# Substitutions in an antibody Fv against a phage hydrogenase maturation protease

The surface covered by this antibody Fv was mostly helical, with a hydrophobic patch of methionine and isoleucine beside a spread of acidic side chains. It belonged to a hydrogenase maturation protease from an unclassified Caudoviricetes virus, and the sequence used may represent a single domain. All structures and outcomes here came from computational prediction and scoring, with nothing measured at the bench.

Target sequence: MAFHLQGSSSNRTSEVGQLIESFIDDNKEDFSMTQIGILEGLAEQVDDLGKEQEQTLTDKQNIIEEQAGKIEELEGEIE

Starting Fv: VH: EVQLVQSGPELKKPGASVKVSCKASGYTFTHFAINWVRQAPGQGLEWMGWIYARWDEPTYADDFKGRFVFSLDTSVSTAYLQISSLKAEDTAVYYCERNSPYSNWGQGTLVTVSS VL: DIQVTQSPSSLSASVGDRVTITCITSTDVESYLNWYQQKPGKVPKLLISGADFLQPGVPSRFSGSGSGTDFTLTISSLQPEDVATYYCLQNYTDIFTFGQGTKVEIK

The two are predicted to dock like this:
């Protein structure tokens, strides 16, 4: 049984989520609807973890940018 | 937050048709099947079938093959149930539900068929 | 199609009682058996999936057990807010089947 990624049809934001979608597409006659639902739920959970990590990084980046702006302002006052 | 919002109640005469809508939000619509469930007044839950964007054909329970048609419009994340040649026995609340492992239910649509 | 028979059809019990509802399937469904609660005038709510997996937010007095053909929903100590009709559903095949329901009331 071979795995491959489907292009934009997956709507997944993580590599693991995309692999799960490809696995479903390649093997859908082998799974019950309940089993497909379980796999899609897993893919969604993996994507959600990735989104939480991205939001954390974005929040940290915003703080870094704010602090950098304050440092630049203070540097201007010395000069 | 996942929500399934159904169209409003319908009052129909025998022989007419009805189309119930179920608009989903808060998740990727095409990743999960939509179940349709019927509940006649004072009766239990009756599974009608499911529709899934990734499969070519819906699946219907035997009692719902024929006059009952499921469809999707993925551009607006909406599932539809169409019932043709309405009979008095079609009087019921019709629910849409996002399939397992989740279970998000629409609020139900009362379809009343009377002379 | 897989037949699903639920018992009893109704029951009446006192607050604090242990309540047991049984679901029997005509063929082996492994653990693909869900339990739903429908309070009067409300939409159904999933309580238990996969025979014994309690859903988030569901009180711990609810539990499920069984596999194969015989399944049980237990309410360890019945509360007034548990007045509802309970349904089992097999989702082992692509044709799902509800049990006929069990109406639970307070004496």
């Amino acid at each position: 049984m071979a795995f491959h990624l489907q292009g934009s049809s997956s709507n997944r934001t993580s590599e693991v989520g995309q692999l799960i979608e490809s696995f479903i597409d390649d093997n859908k006659e082998d799974f019950s609807m309940t089993q497909i639902g379980i796999l899609e739920g897993l893919a969604e959970q993996v994507d959600d973890l990735g989104k939480e990590q991205e939001q954390t990084l974005t929040d940290k980046q915003n703080i870094i940018e704010e602090q950098a702006g304050k440092i630049e302002e203070l540097e201007g006052e010395i000069e | 937050e996942v929500q399934l919002v159904q169209s409003g109640p319908e009052l129909k005469k025998p022989g007419a048709s009805v189309k119930v809508s179920c608009k989903a939000s808060g998740y990727t619509f095409t990743h999960f099947a939509i179940n349709w469930v019927r509940q006649a007044p004072g009766q239990g839950l009756e599974w009608m079938g499911w529709i899934y964007a990734r499969w070519d054909e819906p699946t219907y329970a035997d009692d719902f093959k024929g006059r009952f048609v499921f469809s999707l419009d993925t551009s607006v994340s909406t599932a539809y149930l169409q019932i043709s040649s309405l009979k008095a026995e079609d009087t019921a609340v019709y629910y849409c539900e996002r399939n397992s492992p989740y279970s998000n239910w629409g609020q139900g649509t009362l379809v009343t068929v009377s002379s | 199609d897989i037949q699903v028979t639920q018992s009893p059809s109704s029951l009446s019990a006192s607050v604090g009682d242990r309540v047991t509802i049984t679901c029997i399937t005509s063929t082996d469904v492994e653990s693909y058996l869900n339990w739903y609660q429908q309070k009067p005038g409300k939409v159904p709510k999933l309580l238990i999936s996969g025979a014994d997996f309690l859903q988030p937010g569901v009180p711990s007095r609810f539990s499920g057990s069984g596999s194969g053909t015989d399944f049980t929903l237990t309410i360890s100590s019945l509360q007034p807010e548990d007045v509802a009709t309970y349904y089992c559903l097999q989702n082992y095949t692509d044709i799902f089947t509800f049990g006929q329901g069990t109406k639970v009331e307070i004496k």

Numbering runs sequentially along each chain, without an antibody scheme. In the starting model, heavy-chain A33, W50 and Y52 surrounded target M33, while light-chain Y32, N91 and D94 held the stretch from M33 to Q35. Heavy-chain R54 and R98 faced the acidic residues, and heavy-chain F32 lay against target E40, G41 and E44. Each candidate was compared with the parent sequence, meaning the best design up to that point.

## Heavy-chain R98A, S100P and P101V

Together, heavy-chain R98A, S100P and P101V left predicted binding about the same, and the parent sequence stayed. Within CDR-H3, A98 gave up the salt bridge to target E44, P100 only grazed G41, and V101 rested on Q45, whereas the proline had covered G37 and I38. New hydrogen bonds from heavy-chain T28 to target E44 and heavy-chain H31 to target E40 may have offset the losses.

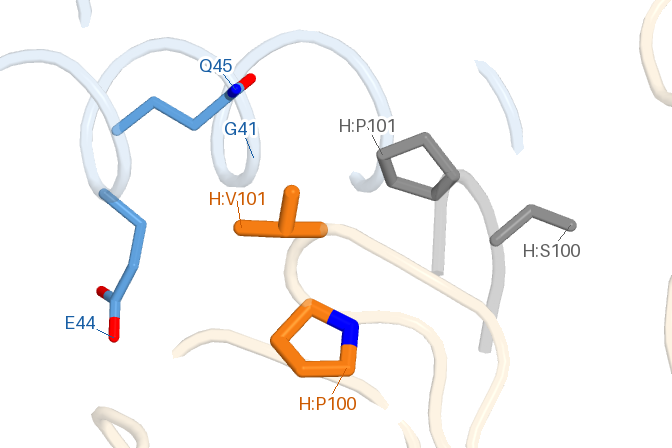
Heavy-chain P101V and S100P near target G41, E44 and Q45, with the old binder laid onto the new pose, old side chains in gray, new ones in orange and target residues in blue. In every panel, a dashed line is a polar contact in that particular model; the text goes by what most predictions agree on, which may be fewer bonds.

## Heavy-chain R54V

The predicted effect of heavy-chain R54V, in CDR-H2, was neutral, and it was not kept. Arginine had formed salt bridges with target E21, D25 and E40, bonded to the E21 backbone and leaned on I24. Valine merely brushed target F3, H4 and K28. A positive charge looked ideal among those carboxylates, and the contacts did not explain why removing it cost so little.

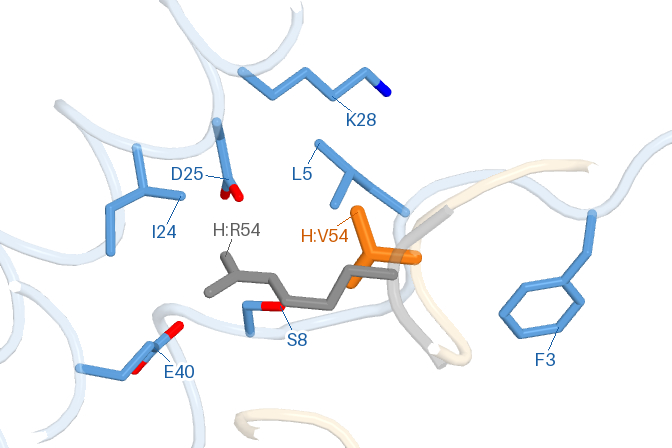
Heavy-chain R54V with target F3, I24, D25, K28 and E40.

## Heavy-chain F32Y and Y52V, light-chain N91D

The candidate combining heavy-chain F32Y and Y52V with light-chain N91D was far inferior by the score and was dropped. It could not be placed reliably on the target. Previously, F32 had covered target E40, G41 and E44, Y52 had touched M33 and I36 while hydrogen bonding to E40, and N91 had held T34. Losing a ring from the hydrophobic patch or burying a new polar group could each have hurt, but no substitution was tested separately.

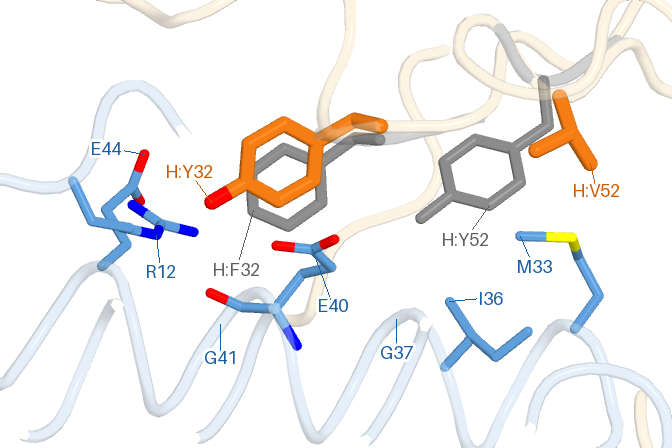
Heavy-chain F32Y and Y52V laid onto the earlier design's pose, near target M33, I36, E40, G41 and E44.

## Heavy-chain H31T, W55D and P101K

With heavy-chain H31T, W55D and P101K, the modelled interface held level, so the parent sequence remained. T31 still touched target E40 but lost R12 and E21, and D55 gave up the tryptophan's packing against K28 and I36. The salt bridge from heavy-chain R54 to target E21 also disappeared. In possible compensation, K101 made a main-chain hydrogen bond with target G37 and lay along I38 and L42, while heavy-chain N99 bonded to the M33 backbone.

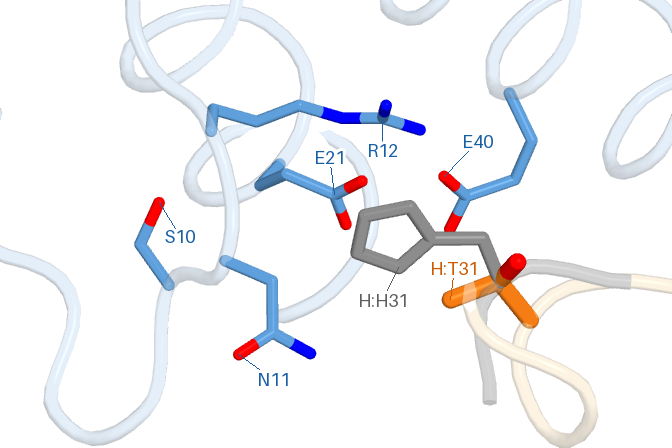
Heavy-chain H31T beside target S10, N11, R12, E21 and E40.

## Light-chain Y92F

Light-chain Y92F made no appreciable difference to the score and was set aside. Both rings at this CDR-L3 position only skimmed target S32, which suggested that the tyrosine hydroxyl contributed little.

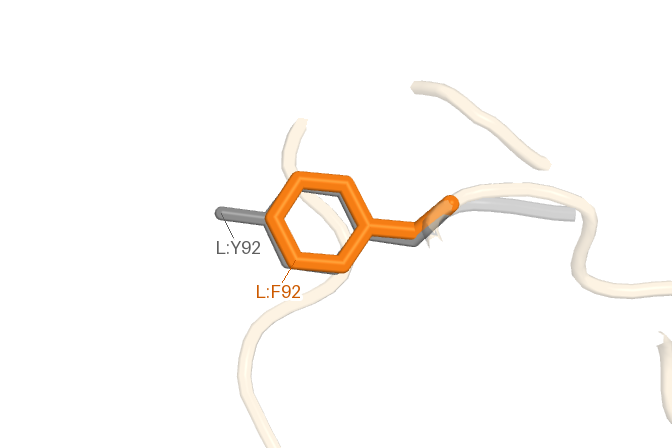
Light-chain Y92F, with no target residue close enough to draw.

## Heavy-chain R98Q

Heavy-chain R98Q was predicted neither to strengthen nor to weaken binding, and it was not adopted. Neutral glutamine lost the salt bridge to target E44 and found no lasting partner, while heavy-chain P101 slipped off target I38. As with the earlier alanine, the charge pair appeared dispensable, perhaps because water can compete effectively for charged groups.

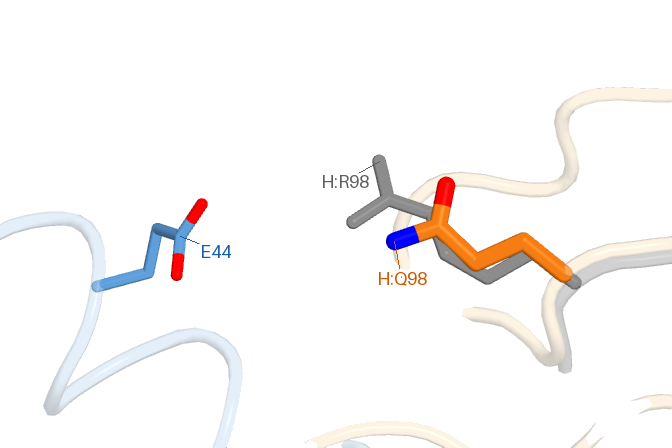
Heavy-chain R98Q and target E44.

## Heavy-chain Y102K, light-chain Y32H and Y92D

Replacing three tyrosines through heavy-chain Y102K and light-chain Y32H and Y92D had a negative predicted effect, and the candidate was discarded. No dependable binding arrangement emerged. In the parent sequence, Y102 had rested on target G41 and bonded to E44, Y32 had covered T34 and Q35 and bonded to the latter, and Y92 had been peripheral. Lost aromatic packing was a plausible cause, although the new charges could also have mattered.

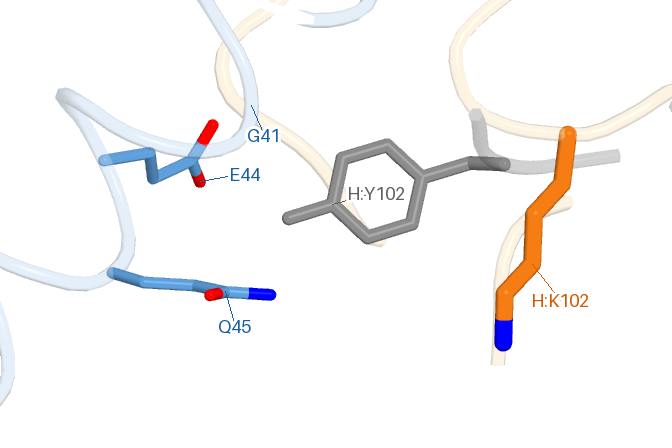
Heavy-chain Y102K with target G41, E44 and Q45.

## Heavy-chain H31S, Y52F and P101F

Heavy-chain H31S, Y52F and P101F scored on a par with the parent sequence, which was retained. S31 lost the bond to target R12 but formed one to E21. F52 kept its packing against M33 and I36 without the hydroxyl that had reached E40, and F101 covered I38 but no longer G37. Heavy-chain N99 again bonded to the target M33 backbone. In this combination, the ring at position 52 seemed sufficient.

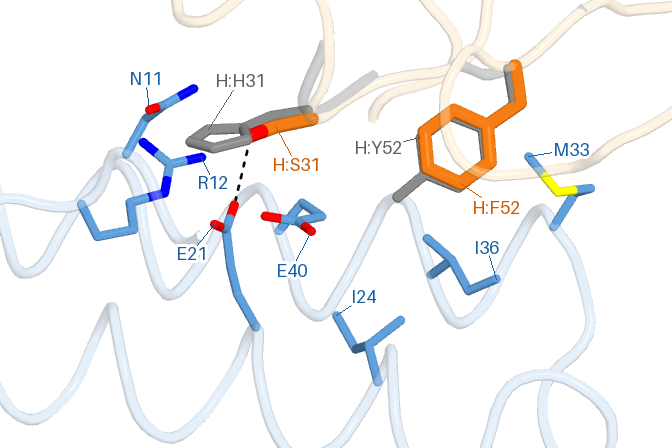
Heavy-chain H31S and Y52F among target R12, E21, M33, I36 and E40.

## Light-chain D94Y

Light-chain D94Y was predicted to weaken binding and was rejected. The CDR-L3 aspartate had hydrogen bonded to the backbone of target M33. Tyrosine instead bonded to the backbones of E29 and F31 and lay against F31 and S32, while heavy-chain R98 lost its salt bridge to target E44. The larger residue reached more of the target, but apparently that did not make up for the short link to M33.

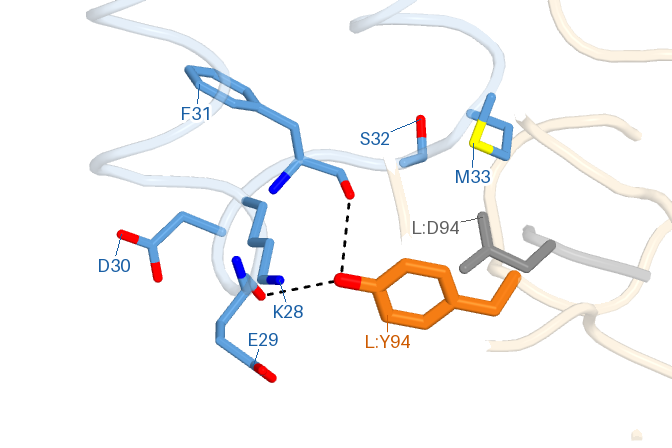
Light-chain D94Y alongside target E29, F31, S32 and M33.

## Light-chain F96Y

Predicted binding was essentially unchanged by light-chain F96Y, so it was not carried forward. Phenylalanine in CDR-L3 had made only glancing contact with target T34, and the added hydroxyl formed a hydrogen bond to it. That bond may have just repaid the cost of taking the hydroxyl out of water.

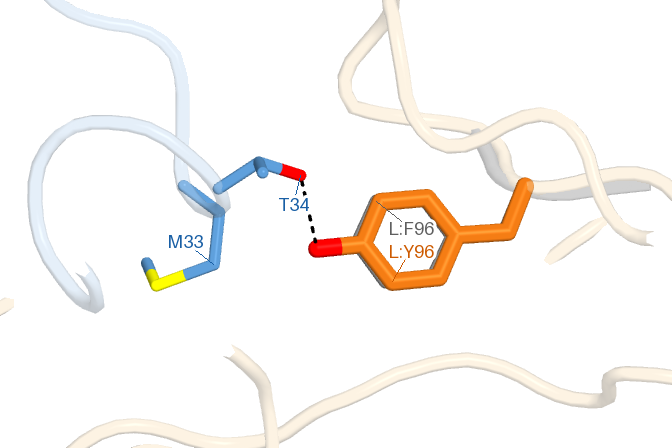
Light-chain F96Y near target M33 and T34.

## Heavy-chain F32W and R54H, light-chain Y32N

The modelled interface deteriorated sharply with heavy-chain F32W and R54H plus light-chain Y32N, and the parent sequence stood. Placement was too uncertain to read new contacts. The substitutions enlarged the ring facing target G41, removed the arginine among E21, D25 and E40, and took away the ring over T34 and Q35. Since valine had been tolerated at heavy-chain position 54, the aromatic positions were the likelier culprits, though histidine was never tested alone.

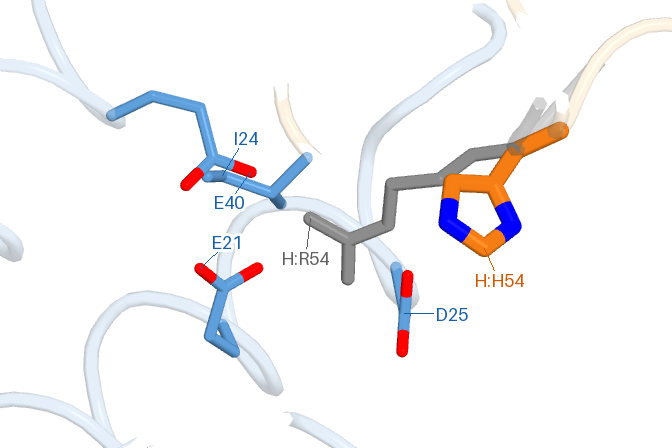
Heavy-chain R54H with target E21, I24, D25 and E40.

## Light-chain D94L

On its own, light-chain D94L had a strongly negative predicted effect and was dropped. The Fv no longer had a credible position on the target. Leucine branches much as aspartate does, but its side chain cannot hydrogen bond to the target M33 backbone. Together with the tyrosine result, this pointed to a need for a compact polar residue.

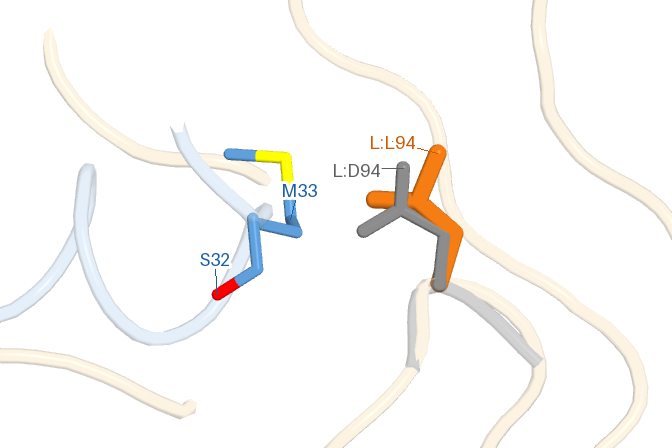
Light-chain D94L laid onto the earlier design's pose, beside target S32 and M33.

## Light-chain F96T

Light-chain F96T was inferior by the score and was not kept. Although phenylalanine had scarcely met target T34, the threonine candidate gave no trustworthy bound model. Tyrosine had been tolerated, so the ring probably mattered for the antibody's own shape. This part of CDR-L3 commonly packs between the two variable domains.

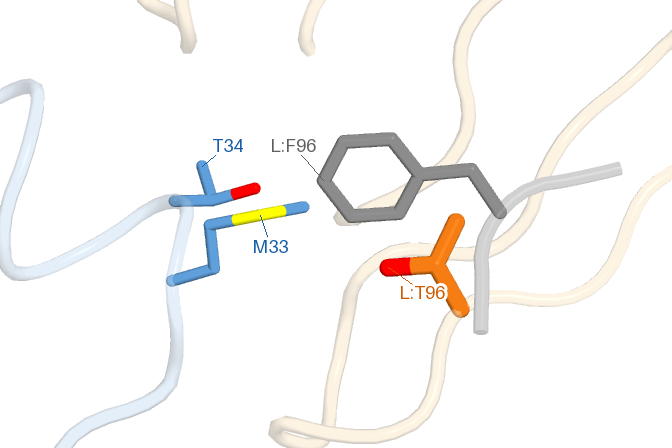
Light-chain F96T with target M33 and T34.

## Light-chain Q55L

Light-chain Q55L was predicted to strengthen binding, and this candidate became the parent sequence. Neither glutamine nor leucine at this CDR-L2 position made a persistent target contact. The visible gain lay elsewhere, in a hydrogen bond from heavy-chain N99 to the target M33 backbone. Leucine may have adjusted the packing beneath CDR-H3. However, the same bond had appeared in neutral candidates, so it was at most a partial explanation.

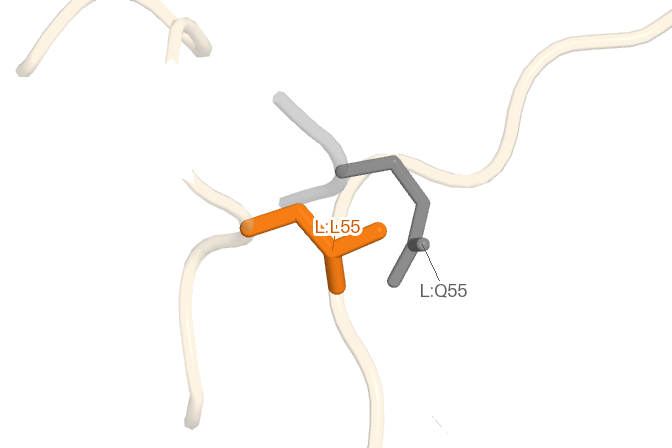
Light-chain Q55L, with no target residue near enough to be shown.

## Heavy-chain T30R and P58T, light-chain D94N

Adding heavy-chain T30R and P58T and light-chain D94N improved the modelled interface, and all three joined Q55L in the parent sequence. In CDR-H1, the long R30 side chain reached the backbone of target S9, where threonine had made no stable contact. Position 58 in CDR-H2 had no steady target partner before or after.

N94 preserved the hydrogen bond to the target M33 backbone and also packed against that residue. Heavy-chain W55 gained contact with target I24, and heavy-chain R54 recovered the I24 packing and E21 backbone bond seen at the start. Adding a positive charge and removing a negative one plausibly suited this acidic target, but the gain could not be assigned to any one substitution.

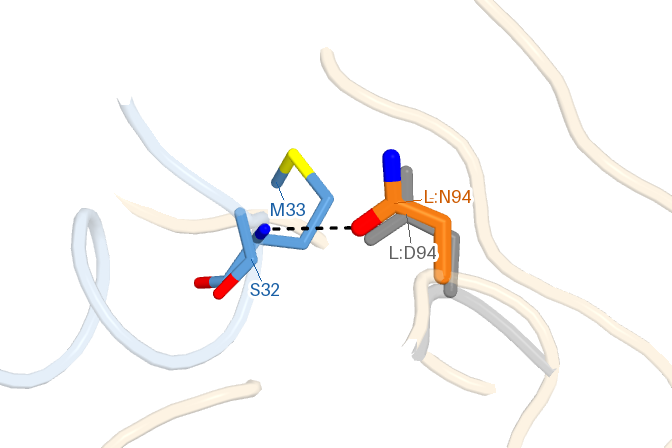
Light-chain D94N next to target S32 and M33.

## Heavy-chain Y27M

Heavy-chain Y27M was predicted to weaken binding greatly, so tyrosine stayed. Either residue only grazed target E44, yet with methionine, heavy-chain F32 lost its packing against target E40, G41 and E44. Hydrogen bonds from heavy-chain Y52 to target E40 and heavy-chain Y102 to target E44 returned without rescuing the candidate. Y27 probably braced CDR-H1 and so held F32 against the helix.

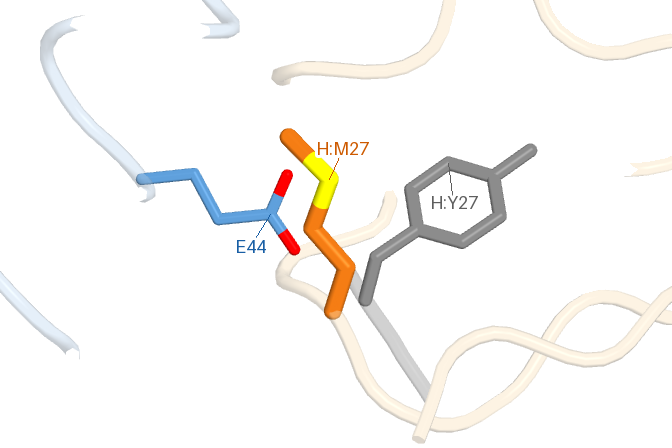
Heavy-chain Y27M and target E44.

## Heavy-chain N99R

The heavy-chain N99R candidate was inferior to the parent sequence by the score and was discarded. Asparagine in CDR-H3 had bonded to the target M33 backbone, whereas arginine found no stable partner, and heavy-chain Y102 lost its packing against target Q45. Even against an acidic target, extra positive charge seemed a poor trade for a short side chain that fitted.

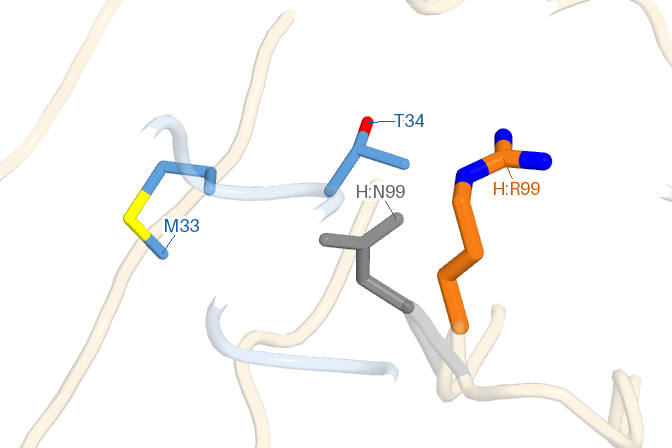
Heavy-chain N99R near target M33 and T34.

## The design with heavy-chain T30R and P58T, light-chain Q55L and D94N

The best design carried these four substitutions and was far superior to the starting Fv by the score, with moderate confidence in its predicted interface.

Final Fv: VH: EVQLVQSGPELKKPGASVKVSCKASGYTFRHFAINWVRQAPGQGLEWMGWIYARWDETTYADDFKGRFVFSLDTSVSTAYLQISSLKAEDTAVYYCERNSPYSNWGQGTLVTVSS VL: DIQVTQSPSSLSASVGDRVTITCITSTDVESYLNWYQQKPGKVPKLLISGADFLLPGVPSRFSGSGSGTDFTLTISSLQPEDVATYYCLQNYTNIFTFGQGTKVEIK

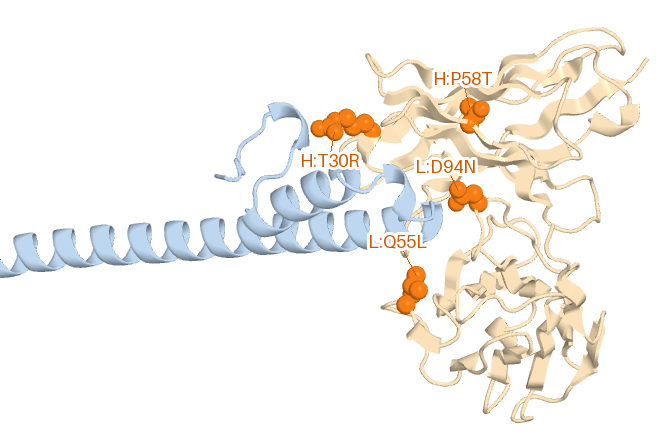
The whole final complex, with the target in pale blue, the binder in pale orange and the side chains that differ from the start as orange spheres.

## What the predictions favored

The predictions favored short polar side chains that could hydrogen bond to the backbone of target M33, namely asparagine or aspartate at light-chain position 94 and asparagine at heavy-chain position 99. Aromatic packing surrounded these bonds, with heavy-chain W50, Y52 and W55 on the M33 and I36 patch, light-chain Y32 over T34 and Q35, and heavy-chain F32 and Y102 farther along the helix. The individual worth of those rings was not isolated, and W55 was replaced in one neutral combination.

Residues with little or no target contact also mattered. The models preferred tyrosine at heavy-chain position 27, an aromatic ring at light-chain position 96 and leucine at light-chain position 55. By contrast, the conspicuous salt bridges of heavy-chain R54 and R98 could each be given up at little predicted cost, and heavy-chain position 101 accepted varied side chains in combination. Arginine at heavy-chain position 30 was part of a favorable set.

The substitutions to avoid, according to the predictions, were those that put bulky or nonpolar residues in place of the short partners of the M33 backbone, removed rings that appeared to support the loops, or changed several aromatic contacts along the target's T34 to E44 helix at once.